User: The target is a DUF4240 domain-containing protein from Lentzea.

Target sequence: MDLDVFWDLVESSATATSDQHERRLWLTSRLAALPPADILGFETLSSASRGRVNTFSHWHAAYVLCDGLCSAEQFFAFQSWVVGLGRSVLREVAAVPDALADVPAVRTLLAVGADSWPDSAWPLWAGLGRVSHDAFFEATGRSLENALKVLGCVRVTDAGPFTGAVWDLDSPLEAAVRLPRLWELSQGLEEAA

Starting minibinder: MKDYSKLTMSQLFSLEYKLLEFVEKAKEESEDDDDDDDEESPEIKKEGKELHDYIVDRFEKED

The two are predicted to dock like this:
């Protein structure tokens, strides 16, 4: 599994369907046809990609985007959702959490407002975290989770632990200072009402 | 040889899978109730973790 193949699979799945459940099945089917080493590679690169948006600042950004409704478990699904937006978006958001304000999908969500999101529209995609496990079991009859344990690999299933400073996620002042563009977009809907 | 820099990403994942296959085969051959060395060899677990950490670091640099 090369990096270009990894991103081609992720990005092609978005072209194949807009439905997250169908997208999960599409990826699982493609992965299950690959050699088991490549399925392992997809999980490793998917996990590493989530790890690039696994800082407290990224959790703060998810918290702001989701109108204060982002547990550690939901943050894992948010990270997977960002990975699902593709290589370029992941790279920009990894470097600058406030760059979420430039993402078209984020701007569409904030224009509507979280109170009006149907369940399927939330920026949360837990299904990406399951595709390699389902595909590996289909291809080998074995548990990928157990295989990773045998190899001494730590799998991140929840947010944290974070190094460095942490702050109050509910503080509007912290949001305005740290995520000024994302915060401004999130507040514009209240002004329009 | 532990010079991972000469391998492609695909070759690194093949190496991870070979380590897994080695452990799985050793467990199948050791079906007795001997708990001393059969579930997770410390040497294989250390090698697997070192290889995985190298892959992640290389991915973050090559992004």
């Amino acid at each position: 599994m090369d990096l270009d193949v990894f991103w081609d699979l992720v990005e092609s799945s978005a072209t194949a369907t807009s439905d997250q459940h169908e997208r999960r099945l599409w990826l699982t089917s493609r992965l299950a046809a690959l050699p088991p080493a490549d399925i392992l590679g997809f999980e490793t690169l998917s996990s590493a990609s989530r790890g690039r948006v696994n800082t407290f600042s990224h959790w703060h950004a998810a918290y702001v985007l989701c109108d204060g409704l982002c547990s550690a478990e939901q943050f894992f699904a948010f990270q997977s959702w960002v990975v699902g937006l593709g290589r370029s978006v992941l790279r920009e958001v990894a470097a600058v959490p406030d760059a979420l304000a430039d993402v078209p999908a984020v701007r569409t969500l904030l224009a509507v407002g979280a109170d009006s999101w149907p369940d399927s529209a939330w920026p949360l995609w837990a299904g990406l975290g399951r595709v390699s496990h389902d595909a590996f079991f289909e291809a080998t009859g074995r548990s990928l989770e157990n295989a990773l344990k045998v190899l001494g690999c730590v799998r991140v299933t929840d947010a944290g632990p974070f190094t460095g400073a942490v702050w109050d996620l509910d503080s509007p002042l912290e949001a305005a200072v740290r995520l000024p563009r994302l915060w401004e977009l999130s507040q514009g809907l209240e002004e329009a009402a | 040889m532990k010079d991972y820099s000469k391998l492609t990403m695909s070759q690194l994942f093949s190496l991870e899978y070979k380590l897994l296959e080695f452990v799985e085969k050793a467990k199948e051959e050791s079906e007795d109730d001997d708990d001393d060395d059969d579930e997770e060899s410390p040497e294989i677990k250390k090698e697997g973790k070192e290889l995985h950490d190298y892959i992640v670091d290389r991915f973050e640099k090559e992004d």

Model: All structures and binding effects here are computational predictions, with no experimental measurement behind them.

User: With the starting binder as parent, what does Ser14Gln + Phe59Glu do?

Model: On binder helix 1, Ser14 grazes target Ala37; on helix 2, Phe59 rests against target Leu3, Leu45, Ala48 and Ser49. Predicted affinity decreases sharply. Glu59 forms a salt bridge with target Arg52 but loses Leu3 and Ser49, suggesting that a charge poorly replaces the ring on this largely nonpolar patch.

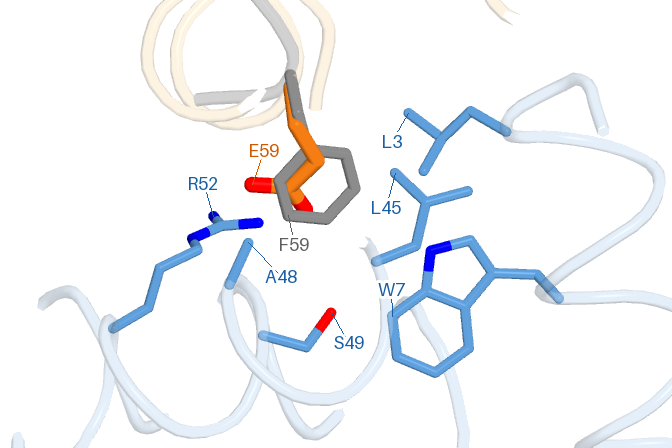
Phe59Glu, with the old side chain gray, the new one orange, and target residues including Leu3, Leu45 and Arg52 blue. In every panel, a dashed line is a polar contact in that particular model; the text follows the consensus of the predictions, so the two can differ.

User: What about Met9Asp + Ser10Glu + Leu19Pro?

Model: Met9 touches target Leu3, Ser10 hydrogen-bonds to target Met1 and Asp2, and Leu19 brushes target Leu151. The variant comes out far behind in the prediction and cannot be placed reliably. Proline may disrupt helix 1, and the new acids may repel Asp2.

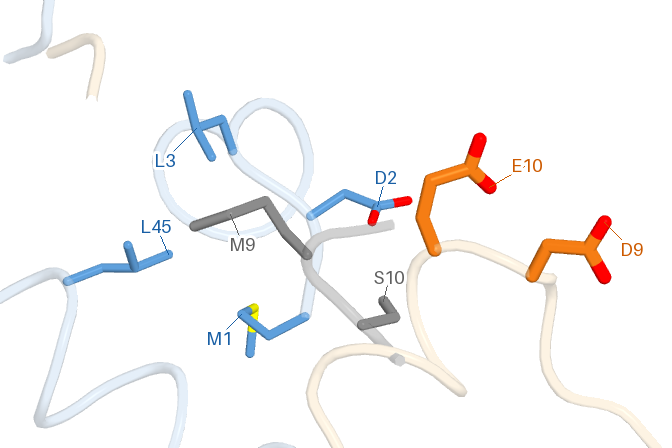
Met9Asp + Ser10Glu, overlaid on the parent's pose, near target Met1, Asp2 and Leu3.

User: And Phe13Tyr + Leu20Phe?

Model: Phe13 sits against target Met1, Gly41, Thr44 and Leu45, and Leu20 against target Ala147, Val150 and Leu151. The modelled interface deteriorates markedly. Tyr13 hydrogen-bonds to the Met1 backbone but leaves Thr44 and Leu45, while Phe20 trades Val150 and Leu151 for target Phe136 and Arg142. Either loss of packing could be responsible.

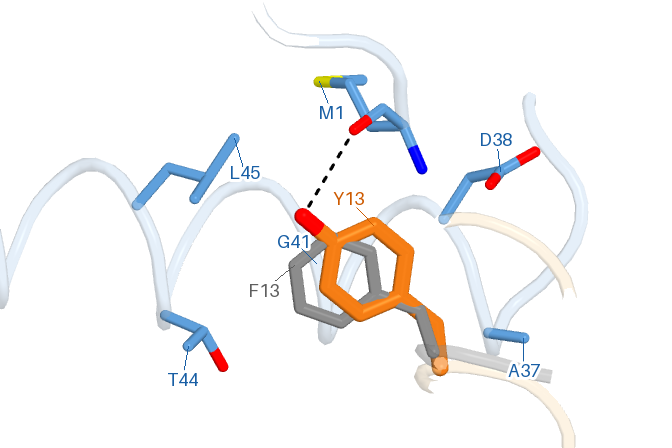
Phe13Tyr among target Met1, Gly41, Thr44 and Leu45.

User: How does Gly48Ser + His52Tyr + Phe59His fare?

Model: Gly48 lies at the edge of target Leu151 and Cys153, His52 touches Cys153, and Phe59 covers the target's Leu3 patch. Predicted affinity decreases. Ser48 hydrogen-bonds to the Leu151 backbone, Tyr52 to target Ser47 and Val154, and His59 to target Ser49. These bonds may not repay the cost of burying a more polar ring at position 59.

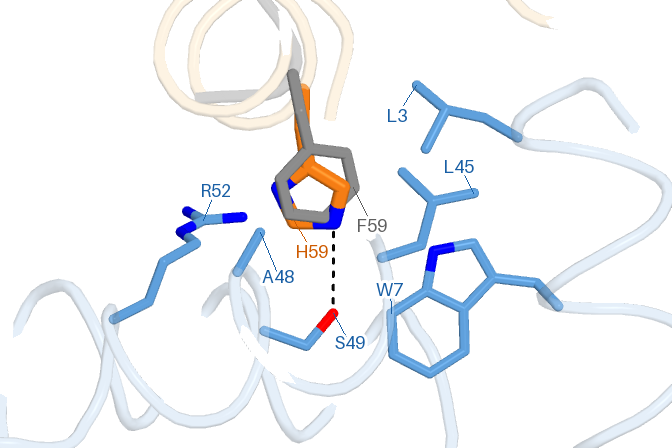
Phe59His beside target Leu3, Leu45, Ala48 and Ser49.

User: What happens with Leu19Val + Lys49Leu + Val56Met?

Model: Leu19 skims target Leu151, Lys49 shares a backbone hydrogen bond with it, and Val56 meets target Ala48. The combination is predicted to be strongly deleterious. Val19 contacts Leu151, Met56 keeps Ala48, and Leu49 touches target Gly152 without the backbone bond. These modest changes do not explain so large a drop.

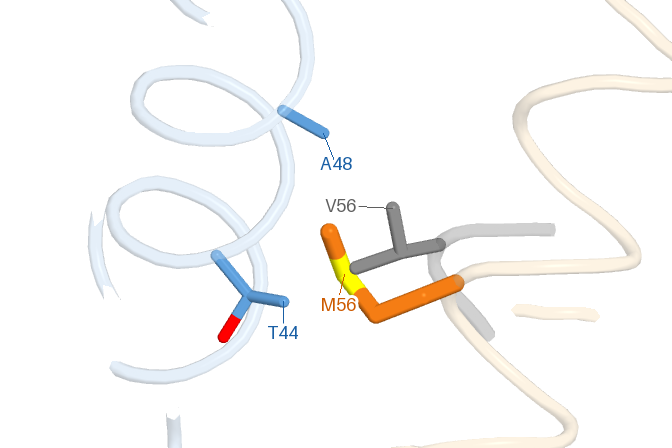
Val56Met near target Thr44 and Ala48.

User: And Lys45Val + Phe59His?

Model: Lys45 leans on target Gly152, and Phe59 on target Leu3, Leu45, Ala48 and Ser49. Predicted affinity decreases steeply. Val45 hardly reaches the target, His59 lacks the Ser49 contact, and binder Val56 loses Ala48. Histidine again seems a poor substitute for phenylalanine, though it is not isolated.

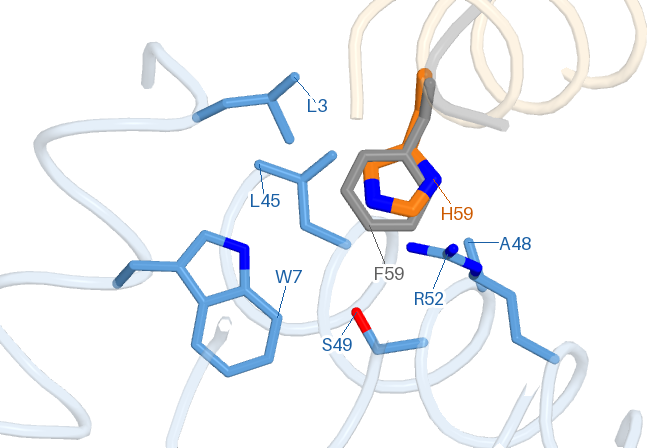
Phe59His with target Leu3, Trp7, Ala48 and Ser49.

User: What does Glu16Phe + His52Tyr do?

Model: Glu16 touches target Leu40, and His52 target Cys153. The modelled interface improves, and this variant becomes the parent. Phe16 spans target Leu40, Leu148, Leu151 and Cys153, while Tyr52 adds target Thr44. A ring probably suits that leucine cluster better than a carboxylate, although either substitution may contribute. Binder Lys49 loses its backbone bond here too, so that bond appears dispensable.

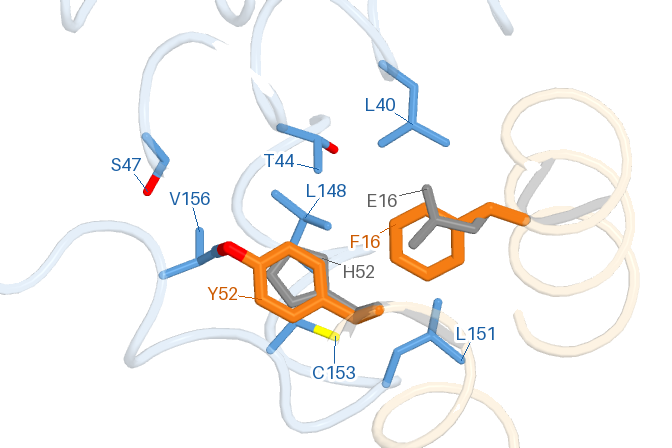
Glu16Phe + His52Tyr among target Leu40, Thr44, Leu148, Leu151 and Cys153.

User: What about Phe16Asp + Leu19Lys + Lys45Leu?

Model: Phe16 occupies the target's leucine cluster, Leu19 grazes target Leu151, and Lys45 now contacts target Val150 and Leu151. This variant falls far behind in the prediction. Asp16 retains only Leu40 and Leu151 on the target, and Lys19 and Leu45 make glancing contacts. Placing charges beside this oily surface is probably costly.

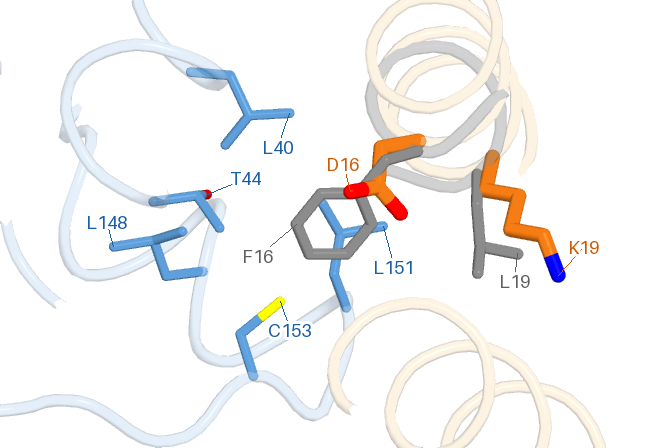
Phe16Asp + Leu19Lys near target Leu40, Leu148 and Leu151.

User: And Phe13Ser + Phe16Val?

Model: Phe13 covers target Met1, Gly41, Thr44 and Leu45, and Phe16 the leucine cluster. The modelled interface deteriorates severely. Ser13 offers just a hydrogen bond to the Met1 backbone, and Val16 reaches only target Leu40. Both seem too small to bury the surface the rings cover.

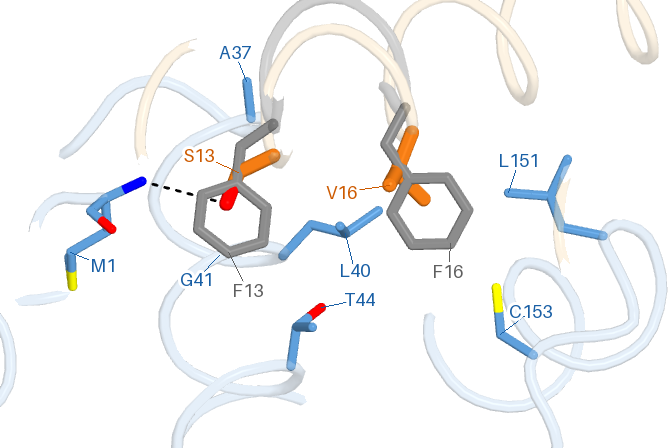
Phe13Ser + Phe16Val beside target Met1, Leu40, Gly41 and Leu151.

User: How does Tyr17Lys + Leu20Arg + Phe59Asn fare?

Model: Tyr17 lies against target Pro36, Ala37, Leu40 and Phe136, Leu20 against target Leu40, Ala147 and Leu151, and Phe59 on the target's Leu3 patch. Predicted affinity decreases greatly, and no dependable binding arrangement emerges. Charged or polar replacements likely strip hydrophobic support from both helices at once.

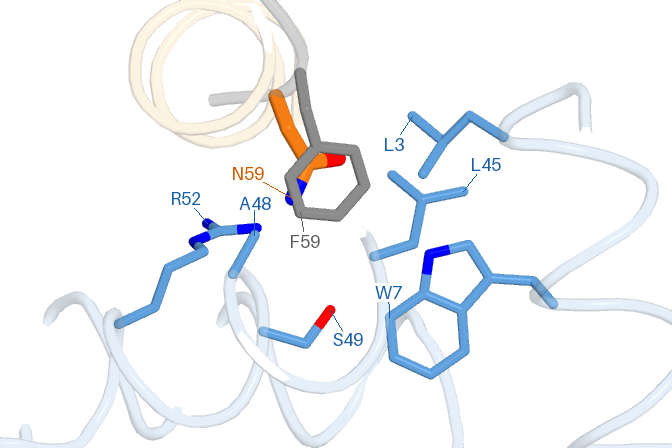
Phe59Asn with target Leu3, Leu45 and Ala48.

User: What happens with Phe13Met + Leu20Phe + Glu40Gln?

Model: Phe13 contacts target Met1, Gly41, Thr44 and Leu45; Leu20 contacts target Leu40, Ala147 and Leu151; and Glu40, in the binder's loop, touches target Val150. The set is predicted to be deleterious. Gln40 keeps its contact, Met13 loses Met1, and Phe20 again leaves Leu151 for target Phe136 and Arg142. Either shift might account for the decline.

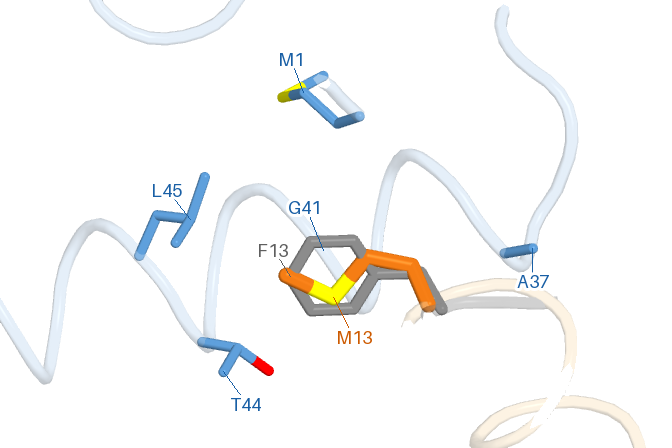
Phe13Met among target Met1, Gly41, Thr44 and Leu45.

User: And Gly48Phe + Glu62Asp?

Model: Both are peripheral: Gly48 brushes target Cys153, and Glu62 target Leu3 and Arg87. The variant comes out behind in the prediction. Asp62 stays marginal and Phe48 reaches target Leu151, but binder Phe16, Val23 and Glu24 lose target Leu148, Val150 and Arg142, respectively. The added bulk may nudge helix 1 aside.

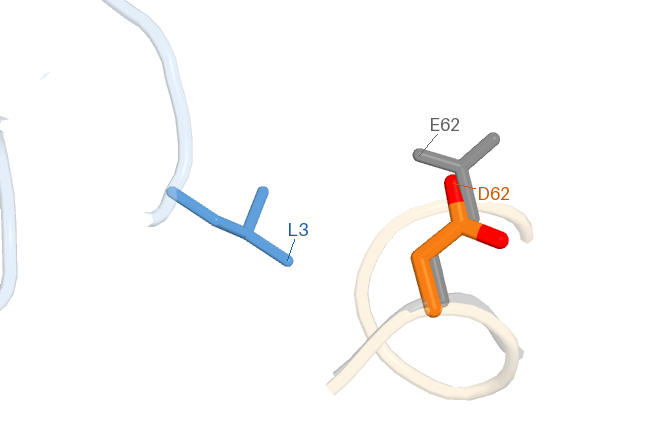
Glu62Asp near target Leu3.

User: What about Phe13Arg + Glu62Arg?

Model: Phe13 nestles around target Gly41 and Leu45, while Glu62 skims target Leu3 and Arg87. A large decrease in affinity is predicted, with the binder's placement uncertain. Arg13 would presumably bury a charge in a mostly nonpolar site, and Arg62 may repel Arg87.

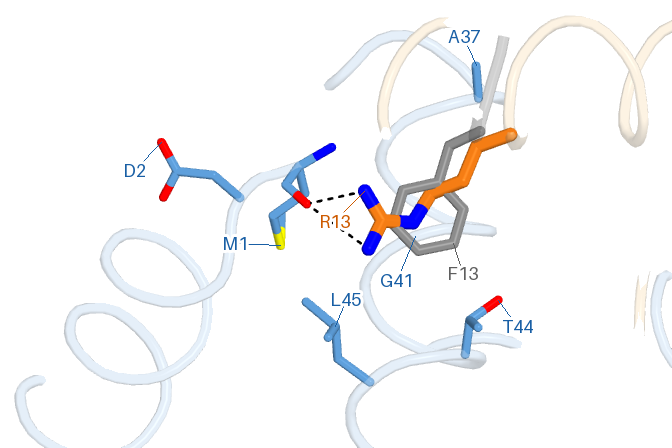
Phe13Arg beside target Met1, Gly41 and Leu45.

User: What does Leu20Tyr + Asp63Met do?

Model: Leu20 touches target Leu40, Ala147 and Leu151. The terminal Asp63 forms salt bridges with target Arg52 and Arg87, and hydrogen bonds with target Trp7 and Arg91. Predicted affinity increases, making this the new parent. Tyr20 contacts target Arg142, Ala147 and Val150 and, unlike Phe20, keeps Leu151. Met63 lies along target Arg52, Leu90 and Arg91, preserving the backbone bond to Arg91. Such packing may outweigh exposed salt bridges, but the credit cannot be divided between the substitutions.

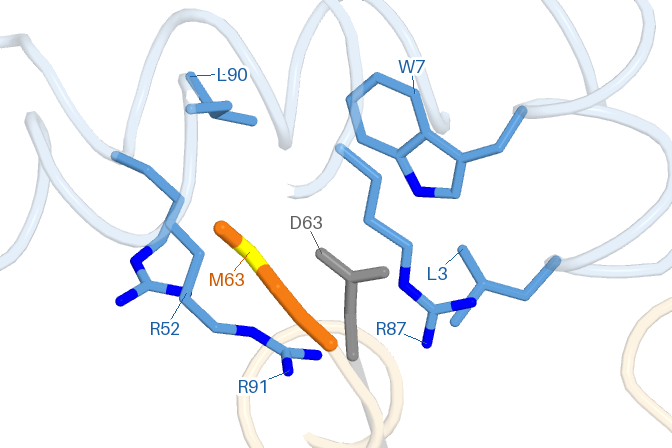
Asp63Met among target Arg52, Arg87, Leu90 and Arg91.

User: And Glu24Ile + Lys45Phe + Gly48Ser?

Model: Glu24 meets target Arg142, Lys45 meets target Gly152, and Gly48 grazes target Leu151. The combination is predicted to be roughly neutral, so the parent stays. Ile24 largely withdraws, Phe45 keeps Gly152, and Ser48 hydrogen-bonds to the Leu151 backbone as binder Lys49 lets go. Gains and losses perhaps cancel.

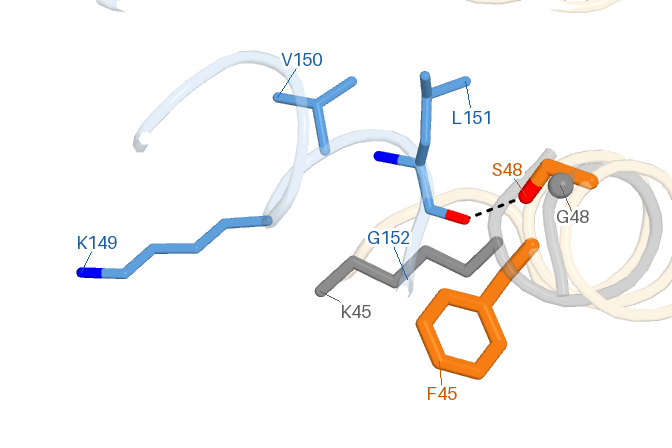
Lys45Phe + Gly48Ser near target Val150, Leu151 and Gly152.

User: How does Ser14Asp + Met63Arg fare?

Model: Ser14 scarcely contacts target Ala37, while Met63 rests on target Arg52, Leu90 and Arg91. The modelled interface deteriorates. Asp14 remains peripheral, but Arg63 gives up that packing and brings a positive charge close to Arg52, making repulsion a plausible cause.

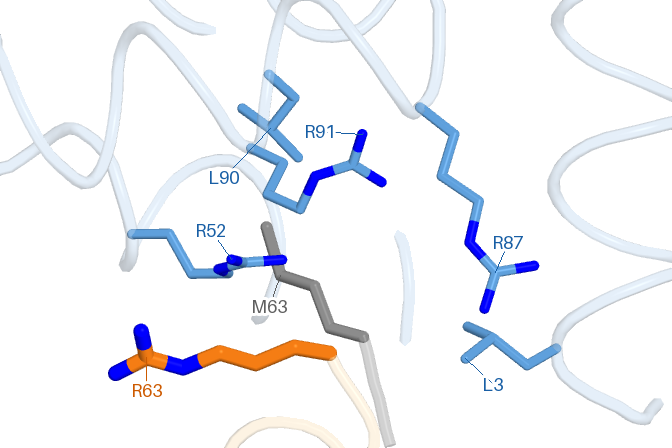
Met63Arg with target Arg52, Leu90 and Arg91.

User: What happens with Phe13Ile + Glu28Lys + Lys45Ser?

Model: Phe13 touches target Met1, Gly41, Thr44 and Leu45, Glu28 forms a salt bridge with target Arg142, and Lys45 touches target Gly152. The variant comes out ahead in the prediction and becomes the parent. Ile13 keeps all but Thr44, Lys28 has no persistent contact, and Ser45 only brushes the target. Binder Met9 gains target Asp2, Leu3 and Leu45. The compact isoleucine may let Met9 settle in, though no substitution is isolated.

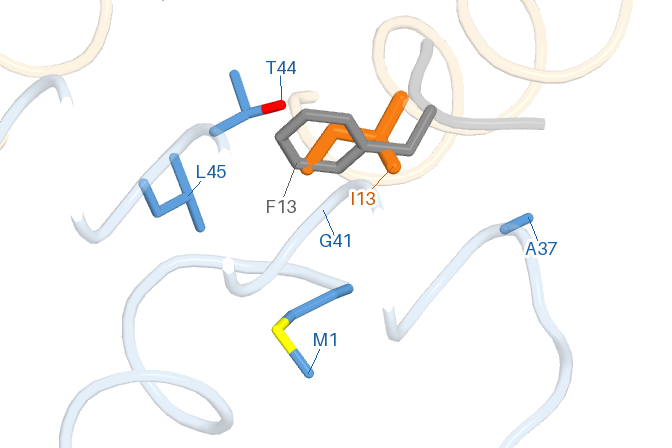
Phe13Ile among target Met1, Gly41, Thr44 and Leu45.

User: And Ser45Thr + Val56Leu?

Model: Ser45 skims target Val150, Leu151 and Gly152, and Val56 sits on target Ala48. Predicted affinity decreases. Both replacements keep those contacts, while binder Met9 loses target Asp2. The contacts offer little explanation, though position 56 may have limited room for leucine or methionine.

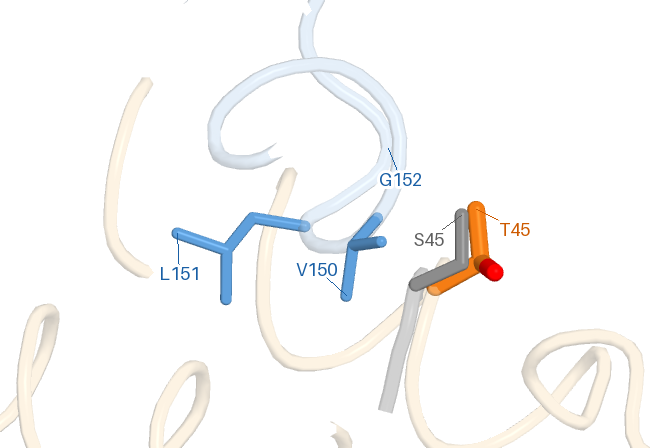
Ser45Thr beside target Val150, Leu151 and Gly152.

User: Which design is best overall?

Model: It carries Phe13Ile + Glu16Phe + Leu20Tyr + Glu28Lys + Lys45Ser + His52Tyr + Asp63Met. It comes out far ahead of the starting binder in the prediction, with a confidently modelled interface.

Final sequence: MKDYSKLTMSQLISLFYKLYEFVEKAKKESEDDDDDDDEESPEISKEGKELYDYIVDRFEKEM

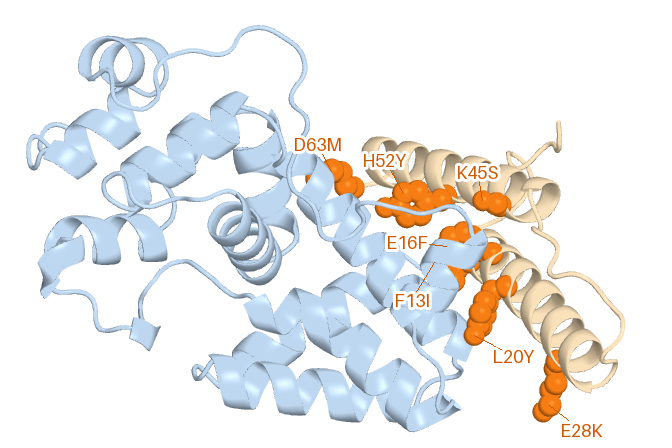
The final complex, with the target pale blue, the binder pale orange, and side chains that differ from the start as orange spheres.

User: What does this target want from a binder?

Model: The predictions favor broad hydrophobic contact from both helices, though individual preferences are inferred from combined substitutions. On helix 1, that means Met9 near target Leu3, isoleucine or phenylalanine at 13 against target Gly41 and Leu45, and Phe16 between target Leu40 and Leu151. Tyr17 covers target Pro36 and Phe136, and Tyr20 covers target Ala147, Val150 and Leu151.

On helix 2, they favor Tyr52, which touches target Thr44 and Cys153 and hydrogen-bonds to Ser47, a small Val56 on target Ala48, and Phe59 by target Leu3 and Trp7. At the binder's end, Glu60 pairs with target Arg52, and nonpolar Met63 reaches target Leu90.

The predictions argue against charged or very small residues at binder positions 13 and 16, tyrosine at 13, phenylalanine at 20, polar replacements at 59, extra bulk at 48 or 56, proline within helix 1, and positive charge facing the target's arginines. Added hydrogen bonds or salt bridges do not appear to compensate for lost hydrophobic packing.